Designing a minibinder against a DUF4351 protein

The target is a DUF4351 domain-containing protein from Clostridiaceae, and the sequence used here may represent a single domain of it.

Target sequence: MTEVGKMIRDDGVREGMEKGIEKGIEKGIEKGIEKGKAELLVKQLTKKFGNLSEEYENKIMKLSDRVLDIISIDIFELESLDELDKYF

The site is a helical surface, and the design starts from this 84-residue minibinder: SIKEEIADEVRKKMIEKLKKEGLSEKEIKEIKKQSREHIEMDVDIYLNDEDEEMTVEEFIEFAATVTAPRFTTLARLAREAANQ

Here is the predicted structure of the unmutated complex.
């Protein structure tokens, strides 16, 4: 049973708004995948190396999709955050 | 455990995406092996994120969507090197 199933019990106005949100989510998922990829990488690096500075977070959020994938593949082989400087 | 169950669902969804892209069973098996630790890390991050807004089902789709193309690139490069 999903969260969406519970929401079906709401009134018709809420249902109409949720359908509009679902369409926005589908488009946002495509653009959000790129942003979400960067946000996930920040969390991966935080888990591995500890807190990241806001400066590093901002730099990671600006990286291209291709570079984000490269870093994510190699994350278990990174020895320090300094190794990321070459990607900026 | 819930972590393993979610990781299994992410892997299943990822494999579906890889099959749609036309990867061979051999390529998919290798990607499944290489991505195992990455998927487990992502699930652990999801489960421990107090500010998480995604439902479990949304996360499964997201994680599979991120992971599939990441490792498809590796499979292509390995295939090209083998063909020389």
């Amino acid at each position: 049973m999903t969260e969406v199933g519970k929401m079906i019990r709401d009134d018709g106005v809420r249902e109409g708004m949720e359908k509009g949100i679902e369409k926005g989510i589908e488009k946002g998922i495509e653009k959000g995948i790129e942003k979400g990829k960067a946000e996930l990488l920040v969390k991966q690096l935080t888990k591995k190396f500890g807190n990241l500075s806001e400066e590093y977070e901002n730099k990671i959020m600006k990286l291209s999709d291709r570079v984000l994938d490269i870093i994510s593949i190699d994350i278990f082989e990174l020895e320090s955050l300094d190794e990321l400087d070459k990607y900026f | 455990s819930i972590k393993e169950e979610i990781a299994d669902e992410v892997r299943k969804k990822m494999i579906e995406k890889l099959k749609k892209e036309g990867l061979s069973e051999k390529e998919i098996k290798e990607i499944k092996k290489q991505s195992r630790e990455h998927i487990e890390m992502d699930v652990d991050i999801y489960l421990n994120d107090e500010d998480e807004e995604m439902t479990v089902e949304e996360f499964i789709e997201f994680a599979a969507t991120v992971t599939a193309p990441r490792f498809t690139t590796l499979a292509r490069l390995a295939r090209e090197a083998a063909n020389q």

The target offers hydrophobic side chains at Ile33, Leu40, Ile73, Ile75 and Phe76, alongside polar Gln44 and Ser72. Its Lys37, Lys43, Lys47 and Arg66 carry positive charges, and its Asp69 a negative one. The binder meets this surface with its second and third helices. All structures here are computed rather than measured, so every effect on binding is a prediction. Each variant is compared with the working design, the best one so far.

1. What does F62R do to binder Phe62, which rests against target Ile33 and Gly36? The predicted effect is negative, and the variant has no reliable placement on the target. A charged side chain probably suits this nonpolar patch less well than a flat ring, which can lie close to the backbone at a glycine.

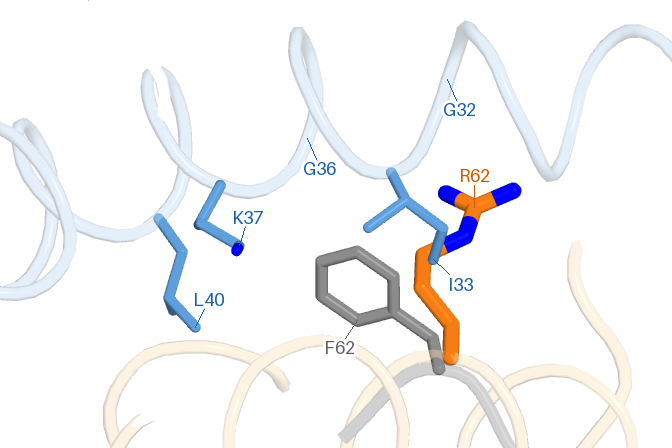
F62R near target Ile33 and Gly36, with the old side chain in gray, the new one in orange and target residues in blue. Dashes in these pictures mark polar contacts in a single prediction; the text follows the consensus of the predictions, so the two can differ.

2. How do E37F, M41H, T65F and R70I fare together? Binder Glu37 touches target Phe76, and Met41 meets target Gln44, Ile75 and Phe76. Binder Thr65 lies on target Ile33, while Arg70 lies along target Ser72 and Ile73 and forms a salt bridge with target Asp69. The modelled interaction gets weaker. The pose is uncertain, and with so much of the interface altered, no one substitution can be blamed.

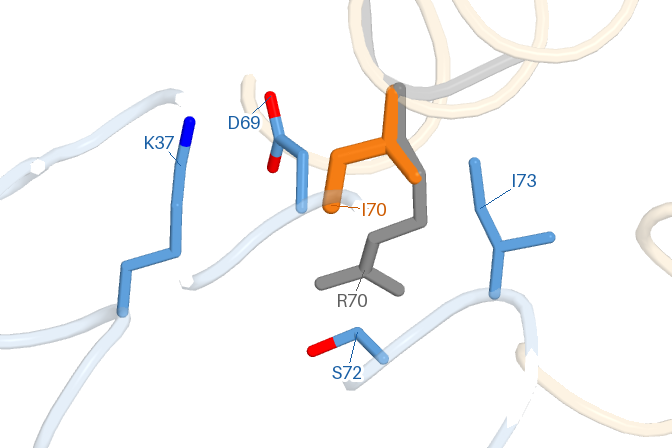
R70I beside target Asp69, Ser72 and Ile73.

3. What about P69S, at a proline in the binder's third helix with no steady target contact? This variant is predicted to bind more tightly and becomes the working design. The pose shifts, and the new serine just grazes target Lys37. Proline lacks the backbone NH that helices use for hydrogen bonding, so its removal may let the helix settle better against the target.

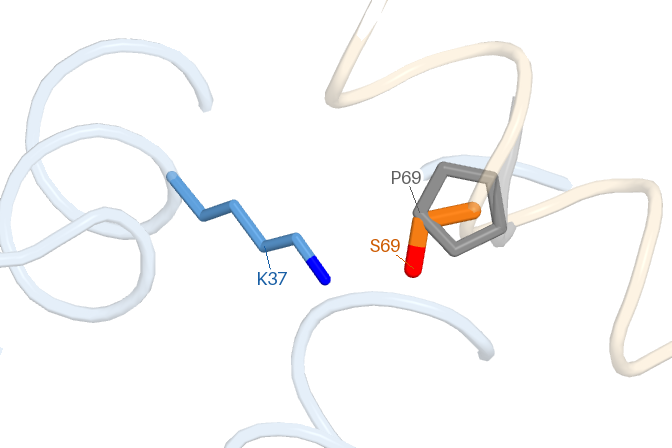
P69S beside target Lys37.

4. Does L77K matter, given that binder Leu77 only brushes target Arg66? Predicted binding is about the same, and the leucine stays. The lysine puts a positive charge near the arginine, but flexible side chains at the rim of an interface can probably ease such repulsion.

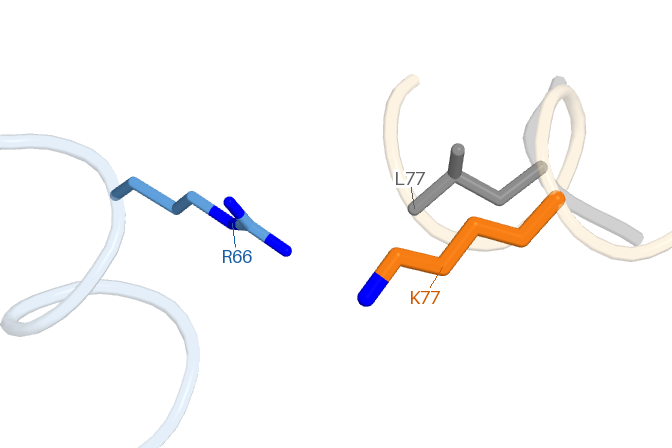
L77K beside target Arg66.

5. What follows from K17R, I45M, D49N and L77F? Binder Ile45 sits against target Lys43, Gln44 and Lys47, and Asp49 pairs with target Lys43. Binder Lys17 has no lasting contact, and Leu77 skims target Arg66. The predicted effect is negative, with no dependable pose to inspect. Asparagine cannot keep the salt bridge and methionine may fit less snugly, though these effects are not separated.

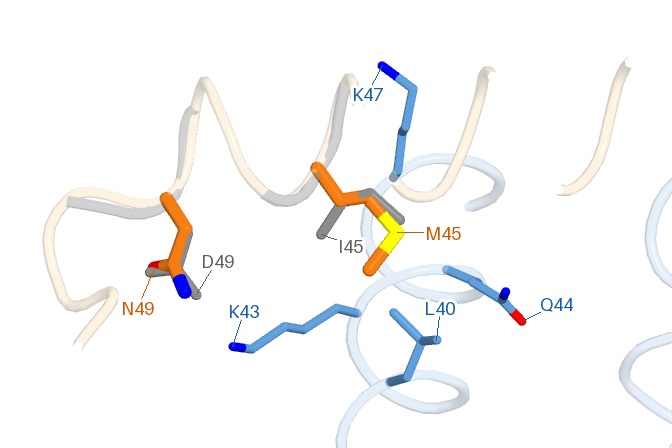
I45M and D49N near target Lys43, Gln44 and Lys47.

6. What happens with E37R and T73L, where binder Glu37 leans on target Phe76 and binder Thr73 has no regular partner? The modelled interaction gets stronger, and both substitutions are carried forward. The arginine still leans on target Phe76, while the leucine lightly touches target Arg66 and Asp69. A little extra buried surface may help, but this variant alone cannot assign the credit.

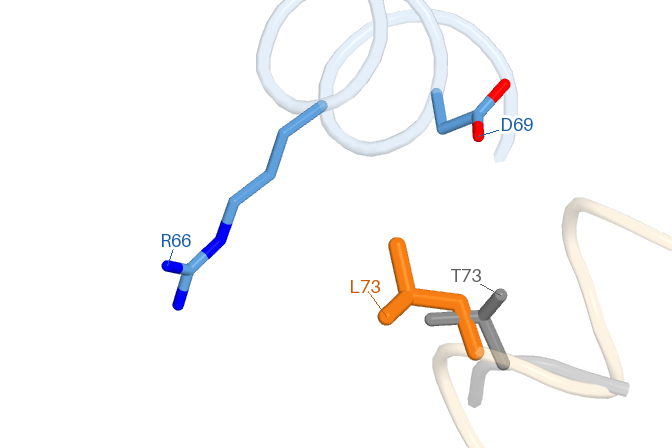
T73L near target Arg66 and Asp69.

7. How does the design respond to L18Q, at a first-helix leucine that does not engage the target? The predicted effect is neutral, and the substitution is not kept. Glutamine makes no steady contact either, which likely explains the indifference.

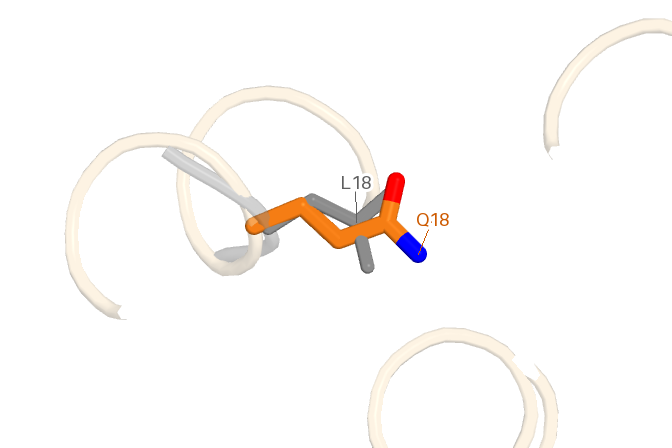
L18Q, with no target residue close enough to draw.

8. What comes of pairing M41R with F62I? Binder Met41 contacts target Gln44, Ile75 and Phe76, and binder Phe62 covers target Gly36. The variant is predicted to bind far more weakly and cannot be placed with confidence. Putting a charge against hydrophobic residues could be costly, as could trading a flat ring for a branched side chain.

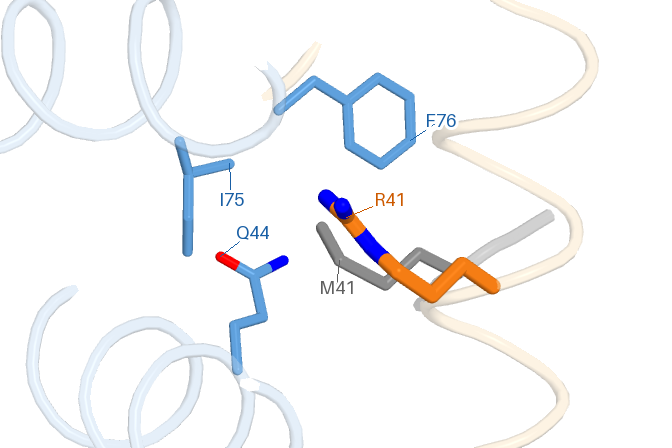
M41R among target Gln44, Ile75 and Phe76.

9. And if H38F accompanies M41I? Binder His38 hydrogen-bonds to the backbone of target Ser72 and Ile73 and nestles against target Ile73 and Phe76, while binder Met41 has the contacts just described. The predicted effect is strongly negative, leaving the pose unresolved. Phenylalanine keeps a ring but cannot make those hydrogen bonds, and isoleucine lacks methionine's reach. Either loss might matter.

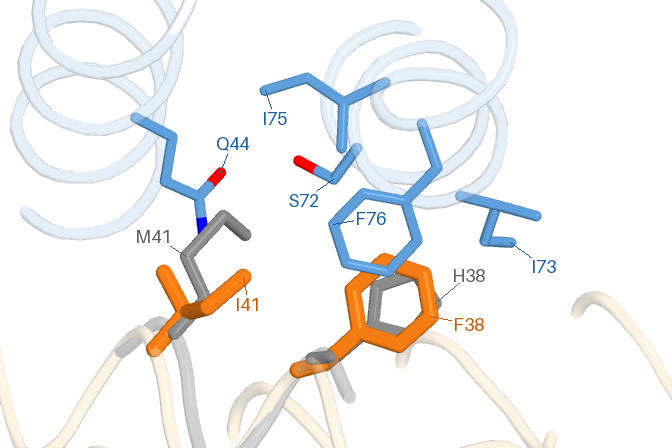
H38F and M41I near target Gln44, Ser72, Ile73 and Phe76.

10. Where do H38D, M41L, T65S and R70S lead? Binder His38 and Met41 flank target Phe76, binder Thr65 touches target Ile33, and binder Arg70 bridges to target Asp69. The modelled interaction gets much weaker, and no trustworthy pose emerges. Every replacement is shorter than the original, so lost packing is a plausible cause, along with disrupted polar contacts.

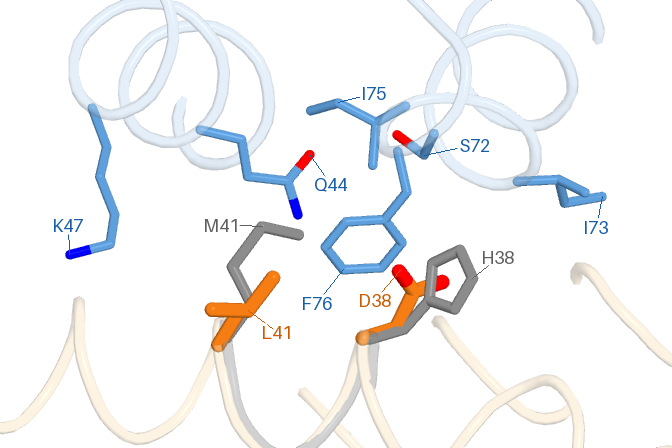
H38D and M41L near target Ser72, Ile73, Ile75 and Phe76.

11. What does M41F do on its own, replacing the methionine that meets target Gln44, Ile75 and Phe76? The variant is predicted to bind more tightly and takes over as the working design. The new ring contacts target Gln44, Lys47 and Phe76, and elsewhere binder Ser69 gains hydrogen bonds to target Lys37 and Asp69. A broad, rigid side chain probably fits well between the target's own aromatic ring and the carbon stretch of its Lys47.

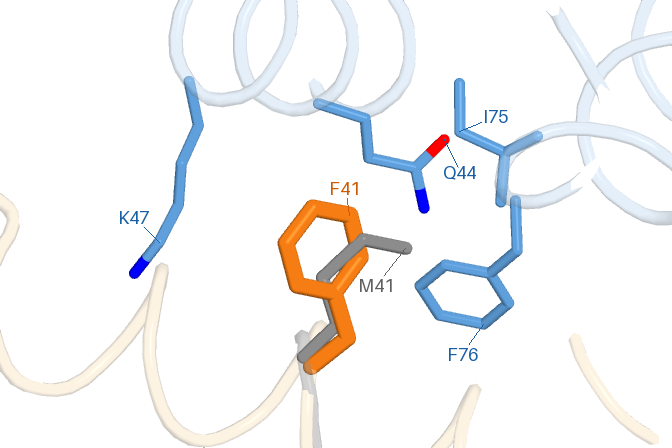
M41F among target Gln44, Lys47, Ile75 and Phe76.

12. Do K12E and N48E make a difference, when neither original binder residue has a steady target contact? The predicted effect is positive, and both are kept. Binder Glu48 forms a salt bridge with target Lys47, while binder Asp44 loses its bridge to that lysine and Glu12 remains out of contact. Glu48 may be the better-placed partner, or the binder's added negative charge may suit this lysine-rich site more generally.

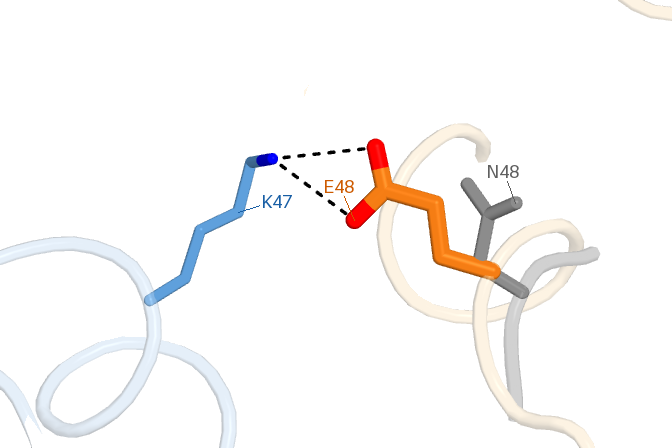
N48E beside target Lys47.

13. What is the result of L18Q, Q34M, T67L and R70A? Of the binder residues replaced, only Arg70 consistently touches the target, at Asp69, Ser72 and Ile73, by now without its salt bridge. The modelled interaction gets stronger, and all four join the working design. The alanine still meets target Asp69 and Ile73. Binder His38 gains a hydrogen bond to the backbone of target Ser72 and packing against target Ile73, while binder Asp42 loses touch with target Leu40. A smaller residue at binder position 70 may leave His38 room to settle, although the other substitutions could contribute.

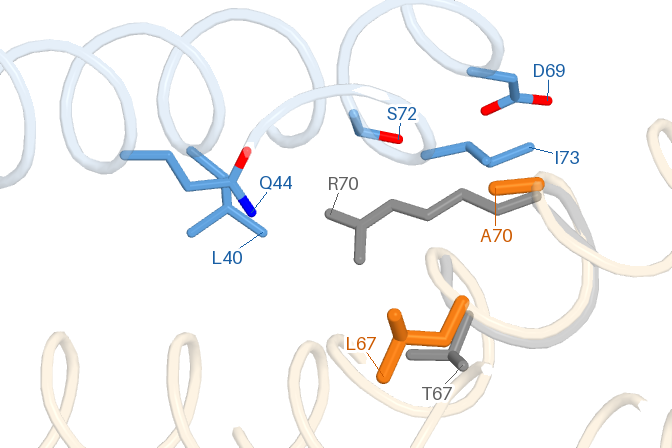
R70A and T67L with target Leu40, Asp69, Ser72 and Ile73.

14. How do F41V and E48Q play out? Binder Phe41 lies against target Gln44, Lys47 and Phe76, and binder Glu48 pairs with that same lysine. The variant is predicted to bind far more weakly, with no convincing pose. Valine is probably too small to fill the ring's space, and glutamine gives up the charge needed for the salt bridge.

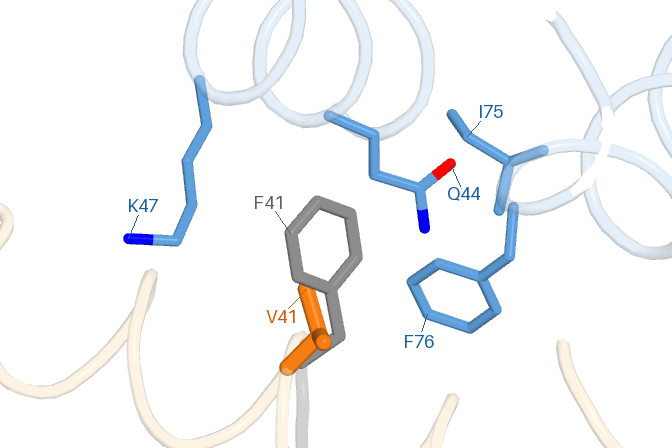
F41V among target Gln44, Lys47, Ile75 and Phe76.

15. What changes with H38Q, S69Q, L74Y and A78E? Binder His38 bonds to the target backbone at Ser72 and Ile73, and binder Ser69 to target Lys37 and Asp69. Binder Leu74 touches target Ile73, while Ala78 has no steady partner. The predicted effect is negative. Binder Gln38 retains only the contact with target Phe76, and Gln69 holds target Lys37 but not Asp69. The tyrosine still meets target Ile73, and the glutamate adds no contact. The missing hydrogen bonds seem the likeliest cause.

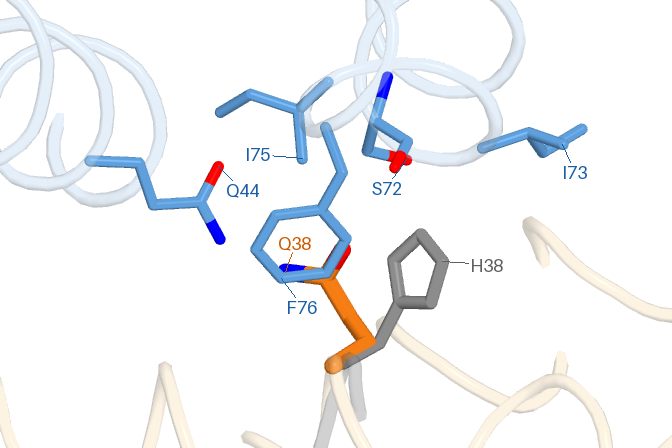
H38Q near target Ser72, Ile73 and Phe76.

16. What of H38F, I45Q, L73Q and L77W? Besides the backbone-bonding histidine, these replace binder Ile45, which contacts target Lys43, Gln44 and Lys47, and two leucines, one resting on target Arg66 and one grazing it. The modelled interaction gets much weaker, and the binder's placement is uncertain. Losing the histidine's hydrogen bonds while making hydrophobic contact residues polar may undermine several parts of the interface at once.

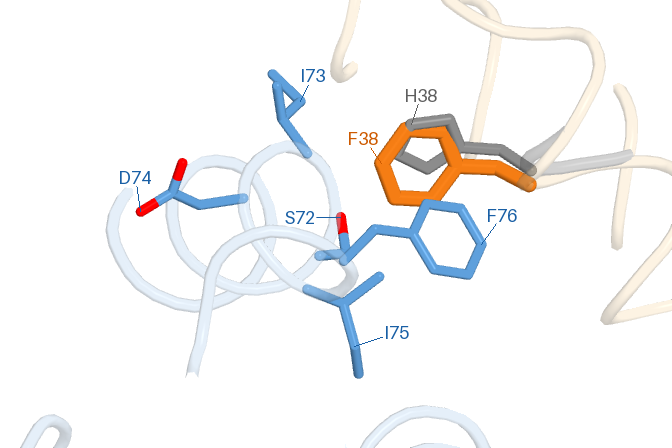
H38F near target Ser72, Ile73 and Phe76.

17. What happens when R37E restores the original residue at a binder position touching target Phe76? Predicted binding is essentially unchanged, so the arginine stays. Glutamate also touches target Phe76, although binder His38 loses its packing against target Ile73. Both side chains probably use their carbon stems for the contact, making charge unimportant. This suggests that T73L drives the gain in variant 6, though the surrounding design has since changed.

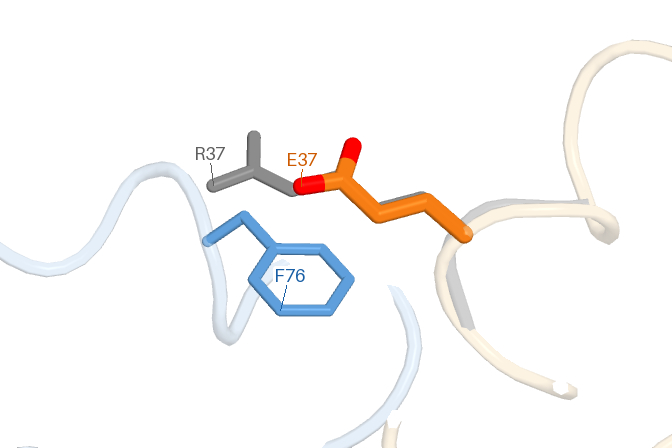
R37E beside target Phe76.

The best design overall is variant 13, which is predicted to bind far more tightly than the start. It carries K12E, L18Q, Q34M, E37R, M41F, N48E, T67L, P69S, R70A and T73L.

Final sequence: SIKEEIADEVREKMIEKQKKEGLSEKEIKEIKKMSRRHIEFDVDIYLEDEDEEMTVEEFIEFAATVLASAFTLLARLAREAANQ

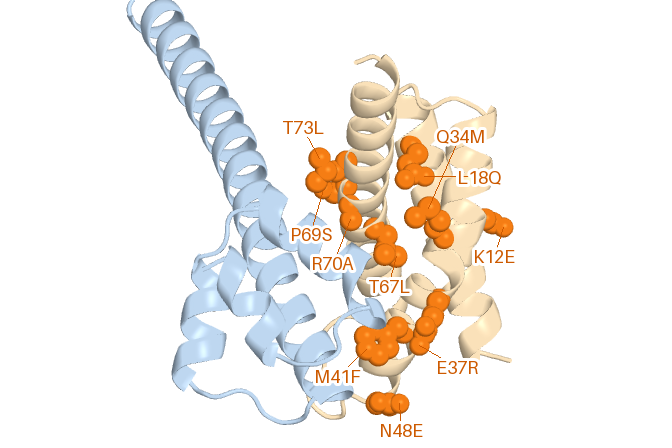
The final complex, with the target in pale blue, the binder in pale orange and side chains that differ from the start as orange spheres.

Against this target, the predictions favor a second helix with histidine at binder position 38, bonding to the target backbone at Ser72 and Ile73, and phenylalanine at binder position 41, beside target Phe76. Nearby they favor hydrophobic Ile45 on the binder, with its Asp42 bonding to target Gln44 and its acidic Glu48, Asp49 and Glu52 pairing with target Lys47 and Lys43.

On the binder's third helix, the favored arrangement has Phe62 over target Ile33, Gly36 and Leu40, serine in place of proline at 69, a small alanine at 70, and leucines at 73 and 74. Binder position 37 accepts either charge, and positions 18 and 77 tolerate the polar residues tried alone. The predictions discourage replacing binder His38, Ile45 or Phe62, putting a small or charged residue at 41, and neutralizing the acids that face the target's lysines. Most of these warnings come from combined substitutions, so they are less certain than the predicted effects of F62R, P69S and M41F, each tested by itself.